Researcher: The target is an Activator of Hsp90 ATPase homologue 1/2-like C-terminal domain-containing protein from Pseudomonadota, and the binder is a 91-residue minibinder.

Target: MSMTDDRTLRTSRTLAFSPNEIYSAFASADLLTAWWGPEGFTNTFEVFEFTAGGCWKFIMHSPDGIDYPNESFFEDLVPNSKIVIHHDCPPNFKLTIRLIPEGDGTYLTWEQVFENAETAQAVKARAGSANEQNIDRLIKVLNESVSA

Starting design: DDDDDDDDDVEEVESSLKILWYLLPFPDDEDDFEIILEYLLKAARALIKLSSHHHHNHNTHRYIQQLSYYIRIFLKLRRNYDKRKEKKKKK

The two are predicted to dock like this:
């Protein structure tokens, strides 16, 4: 559970969407494909089993034309409240997203824990920027869903 | 002391390649490219040491192929970044 600060990257956002709306953006393959990853990335899902212990295999396509295979699983899912993703390929990390009701919206926390401090320190700035971009894309897809 | 040098070199190659794979997708500025280059050099130096002591080490060929691939990615990313900077300066 508790990790050293040296292995952990954290960010948070107040979003103008309910916990259910945000959770649904993870649970929908169509939505998740559209927003997962930093800016410019697209995705091809091979396996998407959105259940506790479920497999998530996909390829991330960079804007520079480089493919990054990803093997993950959903370690824990608490509807409308928590998503725990285990990145099960090097570099290994655990991503915990918590959705805390806040007025009509949600206080979202995004916690990424790496396997060791060296990896976390080496990637900290870029992983932080990528995580912010990823959340920006979540907000964008939620806005577009409402307008439809 | 010196008996474990090969294990340390393998560990450094593997650690450096793992970190590189995470860093390569999204360098944003010159500092990011400097860090990637640092790990490319770390991996290369460790691999050279490993190759000189153990020509038939279990994974040396695979490490060379991975490092070569990462160098090609780095060069592609560097060119694309330089193009984007050049376009911004024209504004």
């Amino acid at each position: 559970m508790s990790m050293t600060d040296d292995r952990t990257l954290r960010t948070s956002r107040t979003l103008a969407f309910s916990p259910n709306e945000i959770y649904s953006a993870f649970a929908s393959a169509d939505l998740l494909t559209a927003w997962w990853g930093p800016e410019g990335f697209t995705n091809t899902f091979e396996v998407f089993e959105f259940t506790a212990g479920g497999c998530w295999k996909f390829i991330m396509h960079s804007p520079d034309g480089i493919d990054y295979p990803n093997e993950s699983f959903f370690e824990d899912l608490v509807p409308n409240s928590k998503i725990v993703i285990h990145h099960d390929c090097p570099p290994n990390f655990k991503l915990t997203i918590r959705l805390i009701p806040e007025g009509d919206g949600t206080y979202l926390t995004w916690e990424q824990v790496f396997e060791n401090a060296e990896t976390a320190q080496a990637v900290k700035a870029r992983a932080g920027s990528a995580n912010e971009q990823n959340i920006d894309r979540l907000i964008k897809v939620l806005n577009e869903s409402v307008s439809a | 002391d010196d008996d474990d040098d090969d294990d340390d070199d393998v560990e450094e190659v593997e650690s450096s390649l793992k970190i590189l794979w995470y860093l390569l997708p999204f360098p944003d500025d010159e500092d990011d490219f400097e860090i990637i280059l640092e790990y490319l050099l770390k991996a290369a130096r460790a691999l050279i040491k490993l190759s000189s002591h153990h020509h038939h080490n279990h994974n040396t060929h695979r490490y060379i192929q991975q490092l070569s691939y990462y160098i090609r990615i780095f060069l592609k990313l560097r060119r694309n970044y330089d193009k984007r900077k050049e376009k911004k300066k024209k504004k």

How does it sit?

Modeller: Its first helix lies against the target's Tyr68, Pro91 and the helix bearing Val123. Its second helix supplies a salt bridge to the target's Arg126, and its third meets the target's Asp64 and Ile66. All structures and effects here come from comparing computed predictions, and none is measured.

Researcher: The binder's Asp8, in the first helix, has no steady target contact. Which way does D8A shift predicted affinity?

Modeller: Neither way; it is likely about unchanged. Alanine makes no lasting contact either, so Asp8 stays.

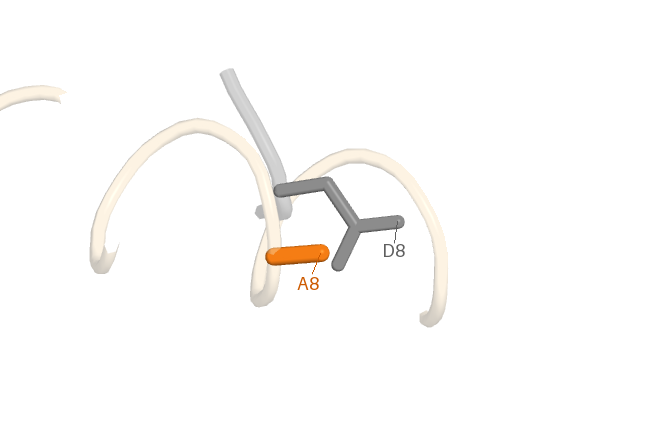
D8A, with no target residue near enough to draw; close-ups show old side chains gray, new ones orange and target residues blue. The close-ups each come from a single predicted structure, whose polar contacts are dashed; a bond that most other predictions lack is treated as absent in the text.

Researcher: Pro25, in the same helix, rests against the target's Phe41 and Tyr68. In what direction, if any, would P25K move binding?

Modeller: Upward, in the prediction, making this the best design so far. Lysine lies against the target's Tyr68, which gains a hydrogen bond to the binder's Leu24 backbone, though contacts with the target's Phe114 and Arg126 loosen. Replacing rigid proline may let the helix settle differently.

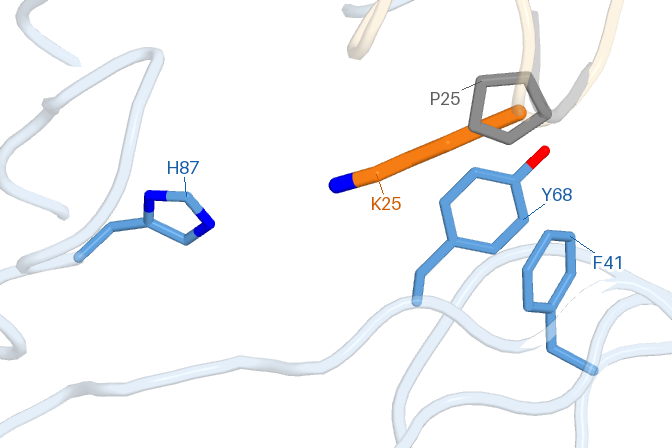
P25K with the target's Phe41, Tyr68 and His87.

Researcher: Leu77, in the third helix, sits on the target's Asp64 and Ile66. Is predicted binding enhanced by L77N?

Modeller: No, diminished, so leucine stays. Asparagine only grazes the target's Asp64, and the binder's Arg84 loses its salt bridge to that residue. A short polar side chain probably cannot cover the target's greasy Ile66.

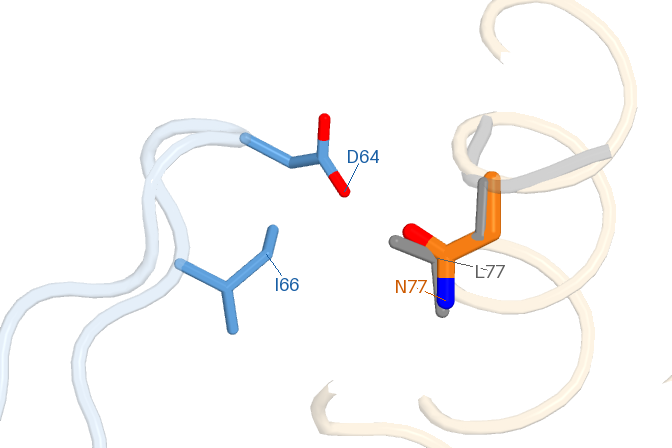
L77N with the target's Asp64 and Ile66.

Researcher: One turn away, Ile73 also touches the target's Ile66. I73K: good idea or bad idea?

Modeller: Bad idea; predicted binding drops sharply, and isoleucine stays. The mutant has no reliable placement, so its contacts cannot be read. A charge at this hydrophobic contact is a plausible cause.

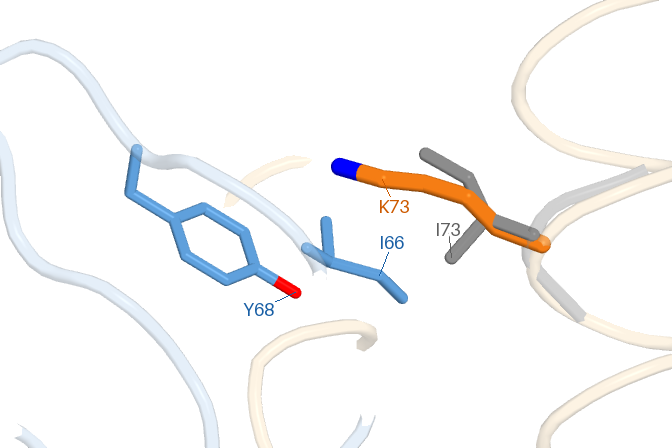
I73K with the target's Ile66 and Tyr68.

Researcher: Asp29, in a binder loop, makes no consistent target contact. Does D29E help or hurt?

Modeller: Neither, by the prediction. Glutamate keeps the charge and adds length but finds no partner, so Asp29 remains.

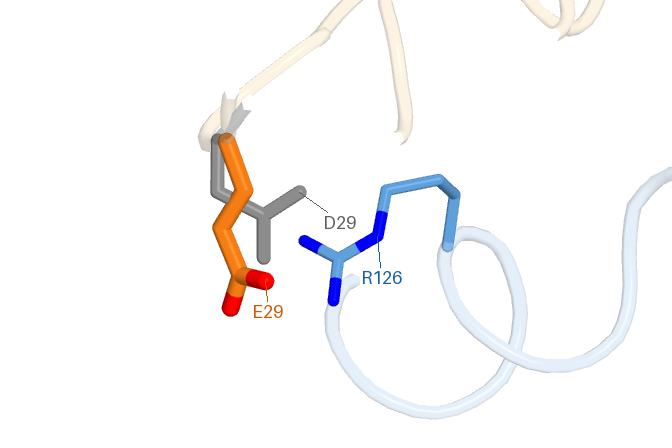
D29E with the target's Arg126.

Researcher: The binder's Lys25 lies on the target's Tyr68. Predict the direction in which K25Y shifts affinity.

Modeller: Downward; affinity likely drops, and lysine stays. Tyrosine touches the target's Phe41, Met60 and Tyr68, and the binder's Leu23 regains the target's Arg126. Those added contacts don't explain the decline, though a flexible chain may fit here more easily than a ring.

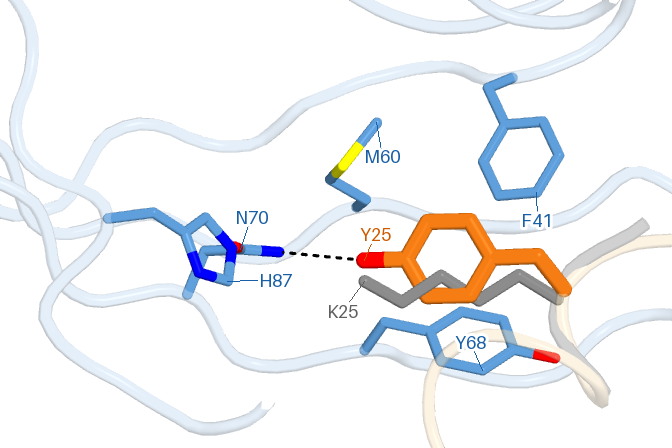
K25Y with the target's Phe41, Met60, Tyr68, Asn70 and His87.

Researcher: Tyr22, in the first helix, touches the target's Pro91, Val123 and Ala127. Lys76, in the third, hydrogen-bonds to the target's Asp64 backbone. Where would Y22F with K76R move binding?

Modeller: It is predicted to stay put, and neither is kept. Phenylalanine retains those hydrophobic contacts, while arginine merely brushes the target's Asp64, Gly65 and Ile66. The pair's effects cannot be separated.

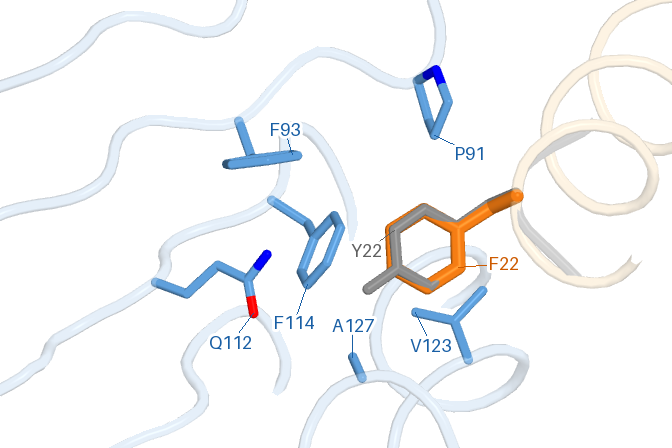
Y22F with the target's Pro91, Phe93, Gln112, Phe114, Val123 and Ala127.

Researcher: Arg84, in the third helix, forms a salt bridge with the target's Asp64. Does R84P enhance binding?

Modeller: No, predicted binding is diminished, so arginine stays. Proline has no steady target contact. Losing the charge pair could be responsible, as could proline's tendency to disrupt helices.

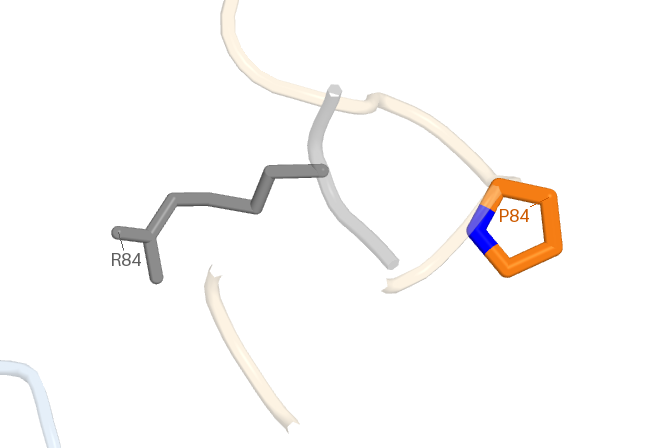
R84P, with the old binder laid onto the new pose and no target residue near enough to draw.

Researcher: Back to the binder's Leu77, on the target's Asp64 and Ile66. Is L77Q a good or bad idea?

Modeller: Bad; modelled binding drops, and leucine remains. Glutamine only skims both residues, and the binder's Arg84 again loses its salt bridge. Being longer than asparagine is not enough, which suggests the position needs hydrophobic character.

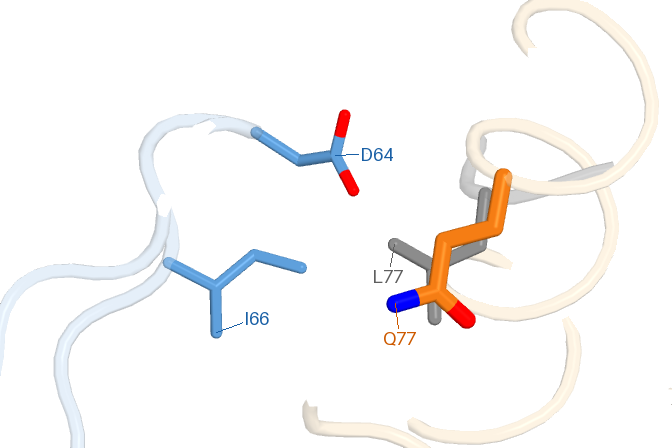
L77Q with the target's Asp64 and Ile66.

Researcher: Lys18, in the first helix, touches the target's Pro90 and forms a salt bridge with its Glu115. Does K18G help or hurt?

Modeller: It is predicted to help, and this becomes the best design so far. Glycine hardly reaches the target's Pro90 and Pro91, but its neighbours shift. The binder's Ser15 switches its hydrogen bond from the target's Glu118 to Thr119, Ile19 trades the target's Glu118 for Val123, and Trp21 trades the target's Tyr68 for His87. Removing bulk may let the helix reseat, outweighing the lost salt bridge.

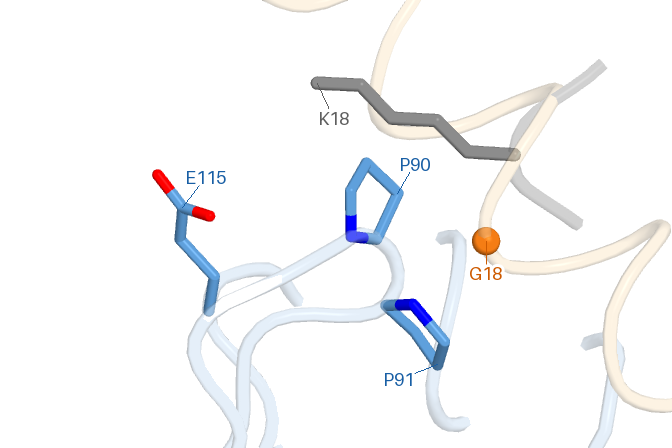
K18G with the target's Pro90, Pro91 and Glu115.

Researcher: The binder's loop residue Asp28 has no lasting target contact. Which way does D28E shift affinity?

Modeller: Neither way, in the prediction. Glutamate also stays unengaged, so Asp28 is retained.

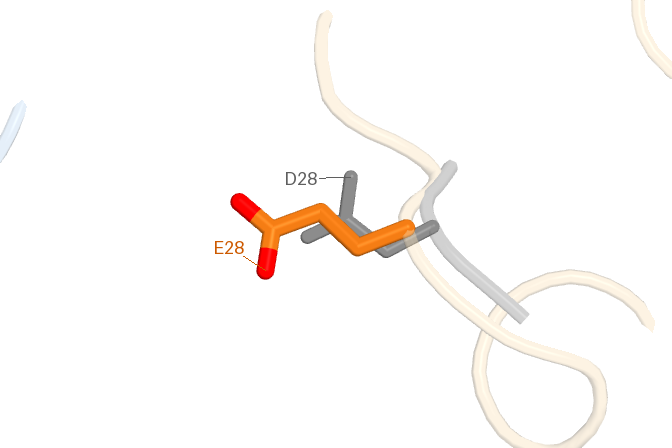
D28E, with no target residue near enough to draw.

Researcher: Glu14, in the first helix, sits near the target's similarly charged Glu115, and Leu77 still covers the target's Asp64 and Ile66. In what direction would E14D with L77E move binding?

Modeller: Downward, as computed, and neither is kept. The binder's Asp14 touches the target's Pro90. Its Glu77 still meets the target's Ile66 but brings negative charge beside Asp64, and its Phe26 loses the target's Arg126. Repulsion is plausible, though neither mutation can be blamed alone.

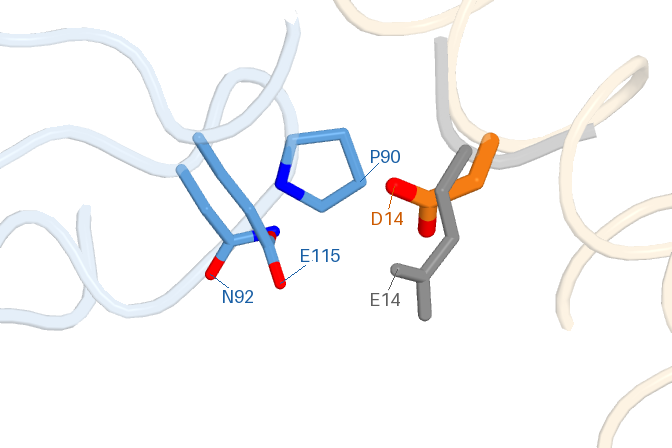
E14D with the target's Pro90, Asn92 and Glu115.

Researcher: The binder's Tyr22 now touches the target's Pro91, Phe114, Val123 and Ala127, and hydrogen-bonds to its Gln112. Is binding enhanced by Y22F alone?

Modeller: No, it is predicted to diminish, so tyrosine stays. Phenylalanine keeps the packing and adds the target's Phe93, but lacks the hydroxyl for Gln112. That bond was absent before the earlier paired mutant, which may explain why that one held level.

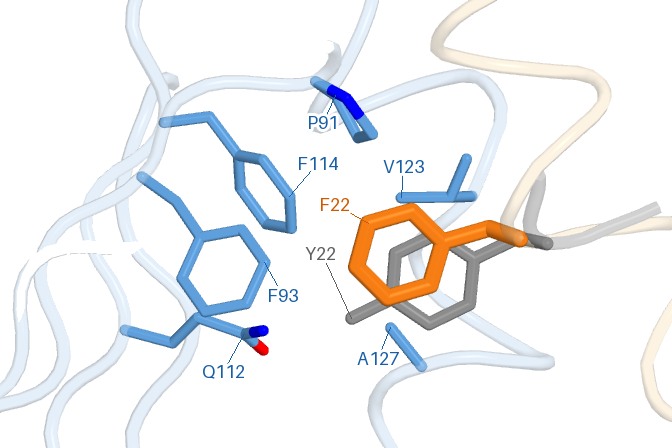
Y22F with the target's Pro91, Phe93, Gln112, Phe114, Val123 and Ala127.

Researcher: Ser15, in the first helix, hydrogen-bonds to the target's Thr119, while Thr60, in the third, has no steady target contact. S15T with T60I: good idea or bad?

Modeller: Good idea; predicted affinity rises, giving a new best design so far. The binder's Thr15 hydrogen-bonds to the target's Asn116 and rests on its Glu118, which the binder's Ile19 also regains. Ile60 stays off the interface. Threonine's added methyl may improve packing, but the two mutations share the credit.

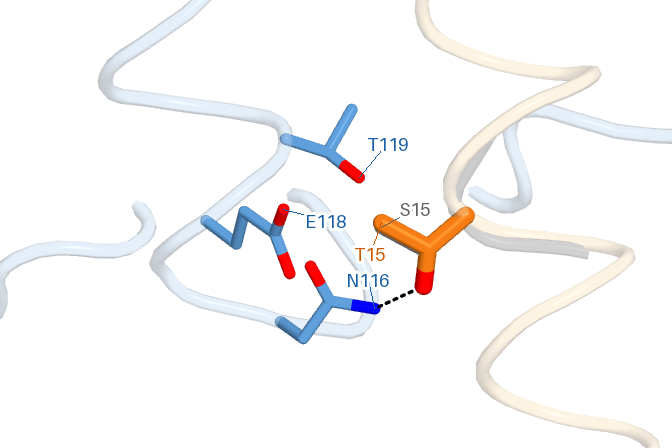
S15T with the target's Asn116, Glu118 and Thr119.

Researcher: The binder's Asp29 still lacks a steady target partner. Does D29T help or hurt?

Modeller: Neither, by the prediction, so aspartate stays. Threonine is also unengaged. The binder's Leu23 backbone gains a hydrogen bond to the target's Arg126, while its Lys42 loses a salt bridge to the target's Glu118, and these may offset each other.

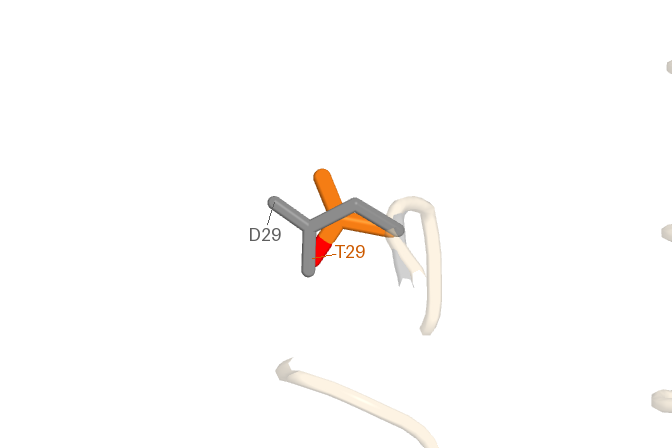
D29T, with no target residue near enough to draw.

Researcher: In this design the binder's Tyr22 keeps the same packing and its bond to the target's Gln112. Predict the direction for Y22F here.

Modeller: Downward; affinity likely drops, and tyrosine remains. Phenylalanine again adds the target's Phe93 and loses Gln112. The binder's Trp21 slips off the target's Met60, while its Asn80 and Arg84 gain bonds to the target's Asp64. The repeated decline points to the missing hydroxyl.

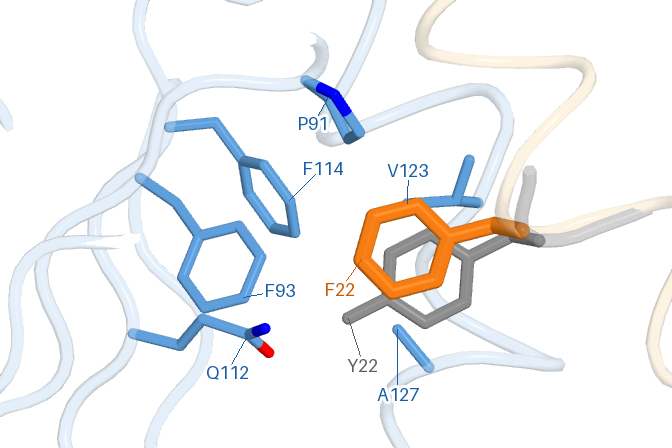
Y22F with the target's Pro91, Phe93, Gln112, Phe114, Val123 and Ala127.

Researcher: Which design is best overall?

Modeller: The one carrying S15T, K18G, P25K and T60I. It is predicted to bind far better than the start, with a confidently modelled interface.

Final design: DDDDDDDDDVEEVETSLGILWYLLKFPDDEDDFEIILEYLLKAARALIKLSSHHHHNHNIHRYIQQLSYYIRIFLKLRRNYDKRKEKKKKK

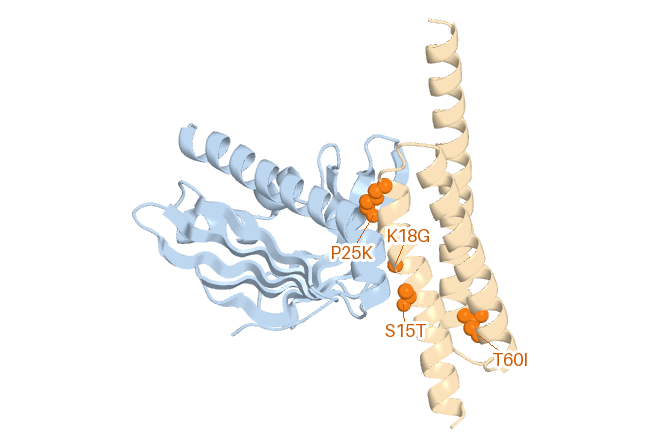
The final complex, with the target pale blue, the binder pale orange and side chains that differ from the start as orange spheres.

Researcher: What does this target want from a binder?

Modeller: The predictions favor a first helix with Tyr22 packed among the target's Pro91, Phe114, Val123 and Ala127, its hydroxyl reaching Gln112. They prefer glycine to lysine at binder position 18, and lysine to proline or tyrosine at 25, beside the target's Tyr68. Thr15 appears to suit the target's Asn116 and Glu118, though it was tested only alongside Ile60. The binder's Ile19, Trp21, Leu23 and Phe26 add packing, and its Asp32 and Lys42 pair with the target's Arg126 and Glu118, but none of these was varied.

On the third helix, the predictions favor hydrophobic side chains at 73 and 77 over the target's Ile66. They disfavor lysine at 73, polar replacements at 77 and proline at 84. The substitutions tried at binder positions 8, 28 and 29, away from the interface, make little predicted difference.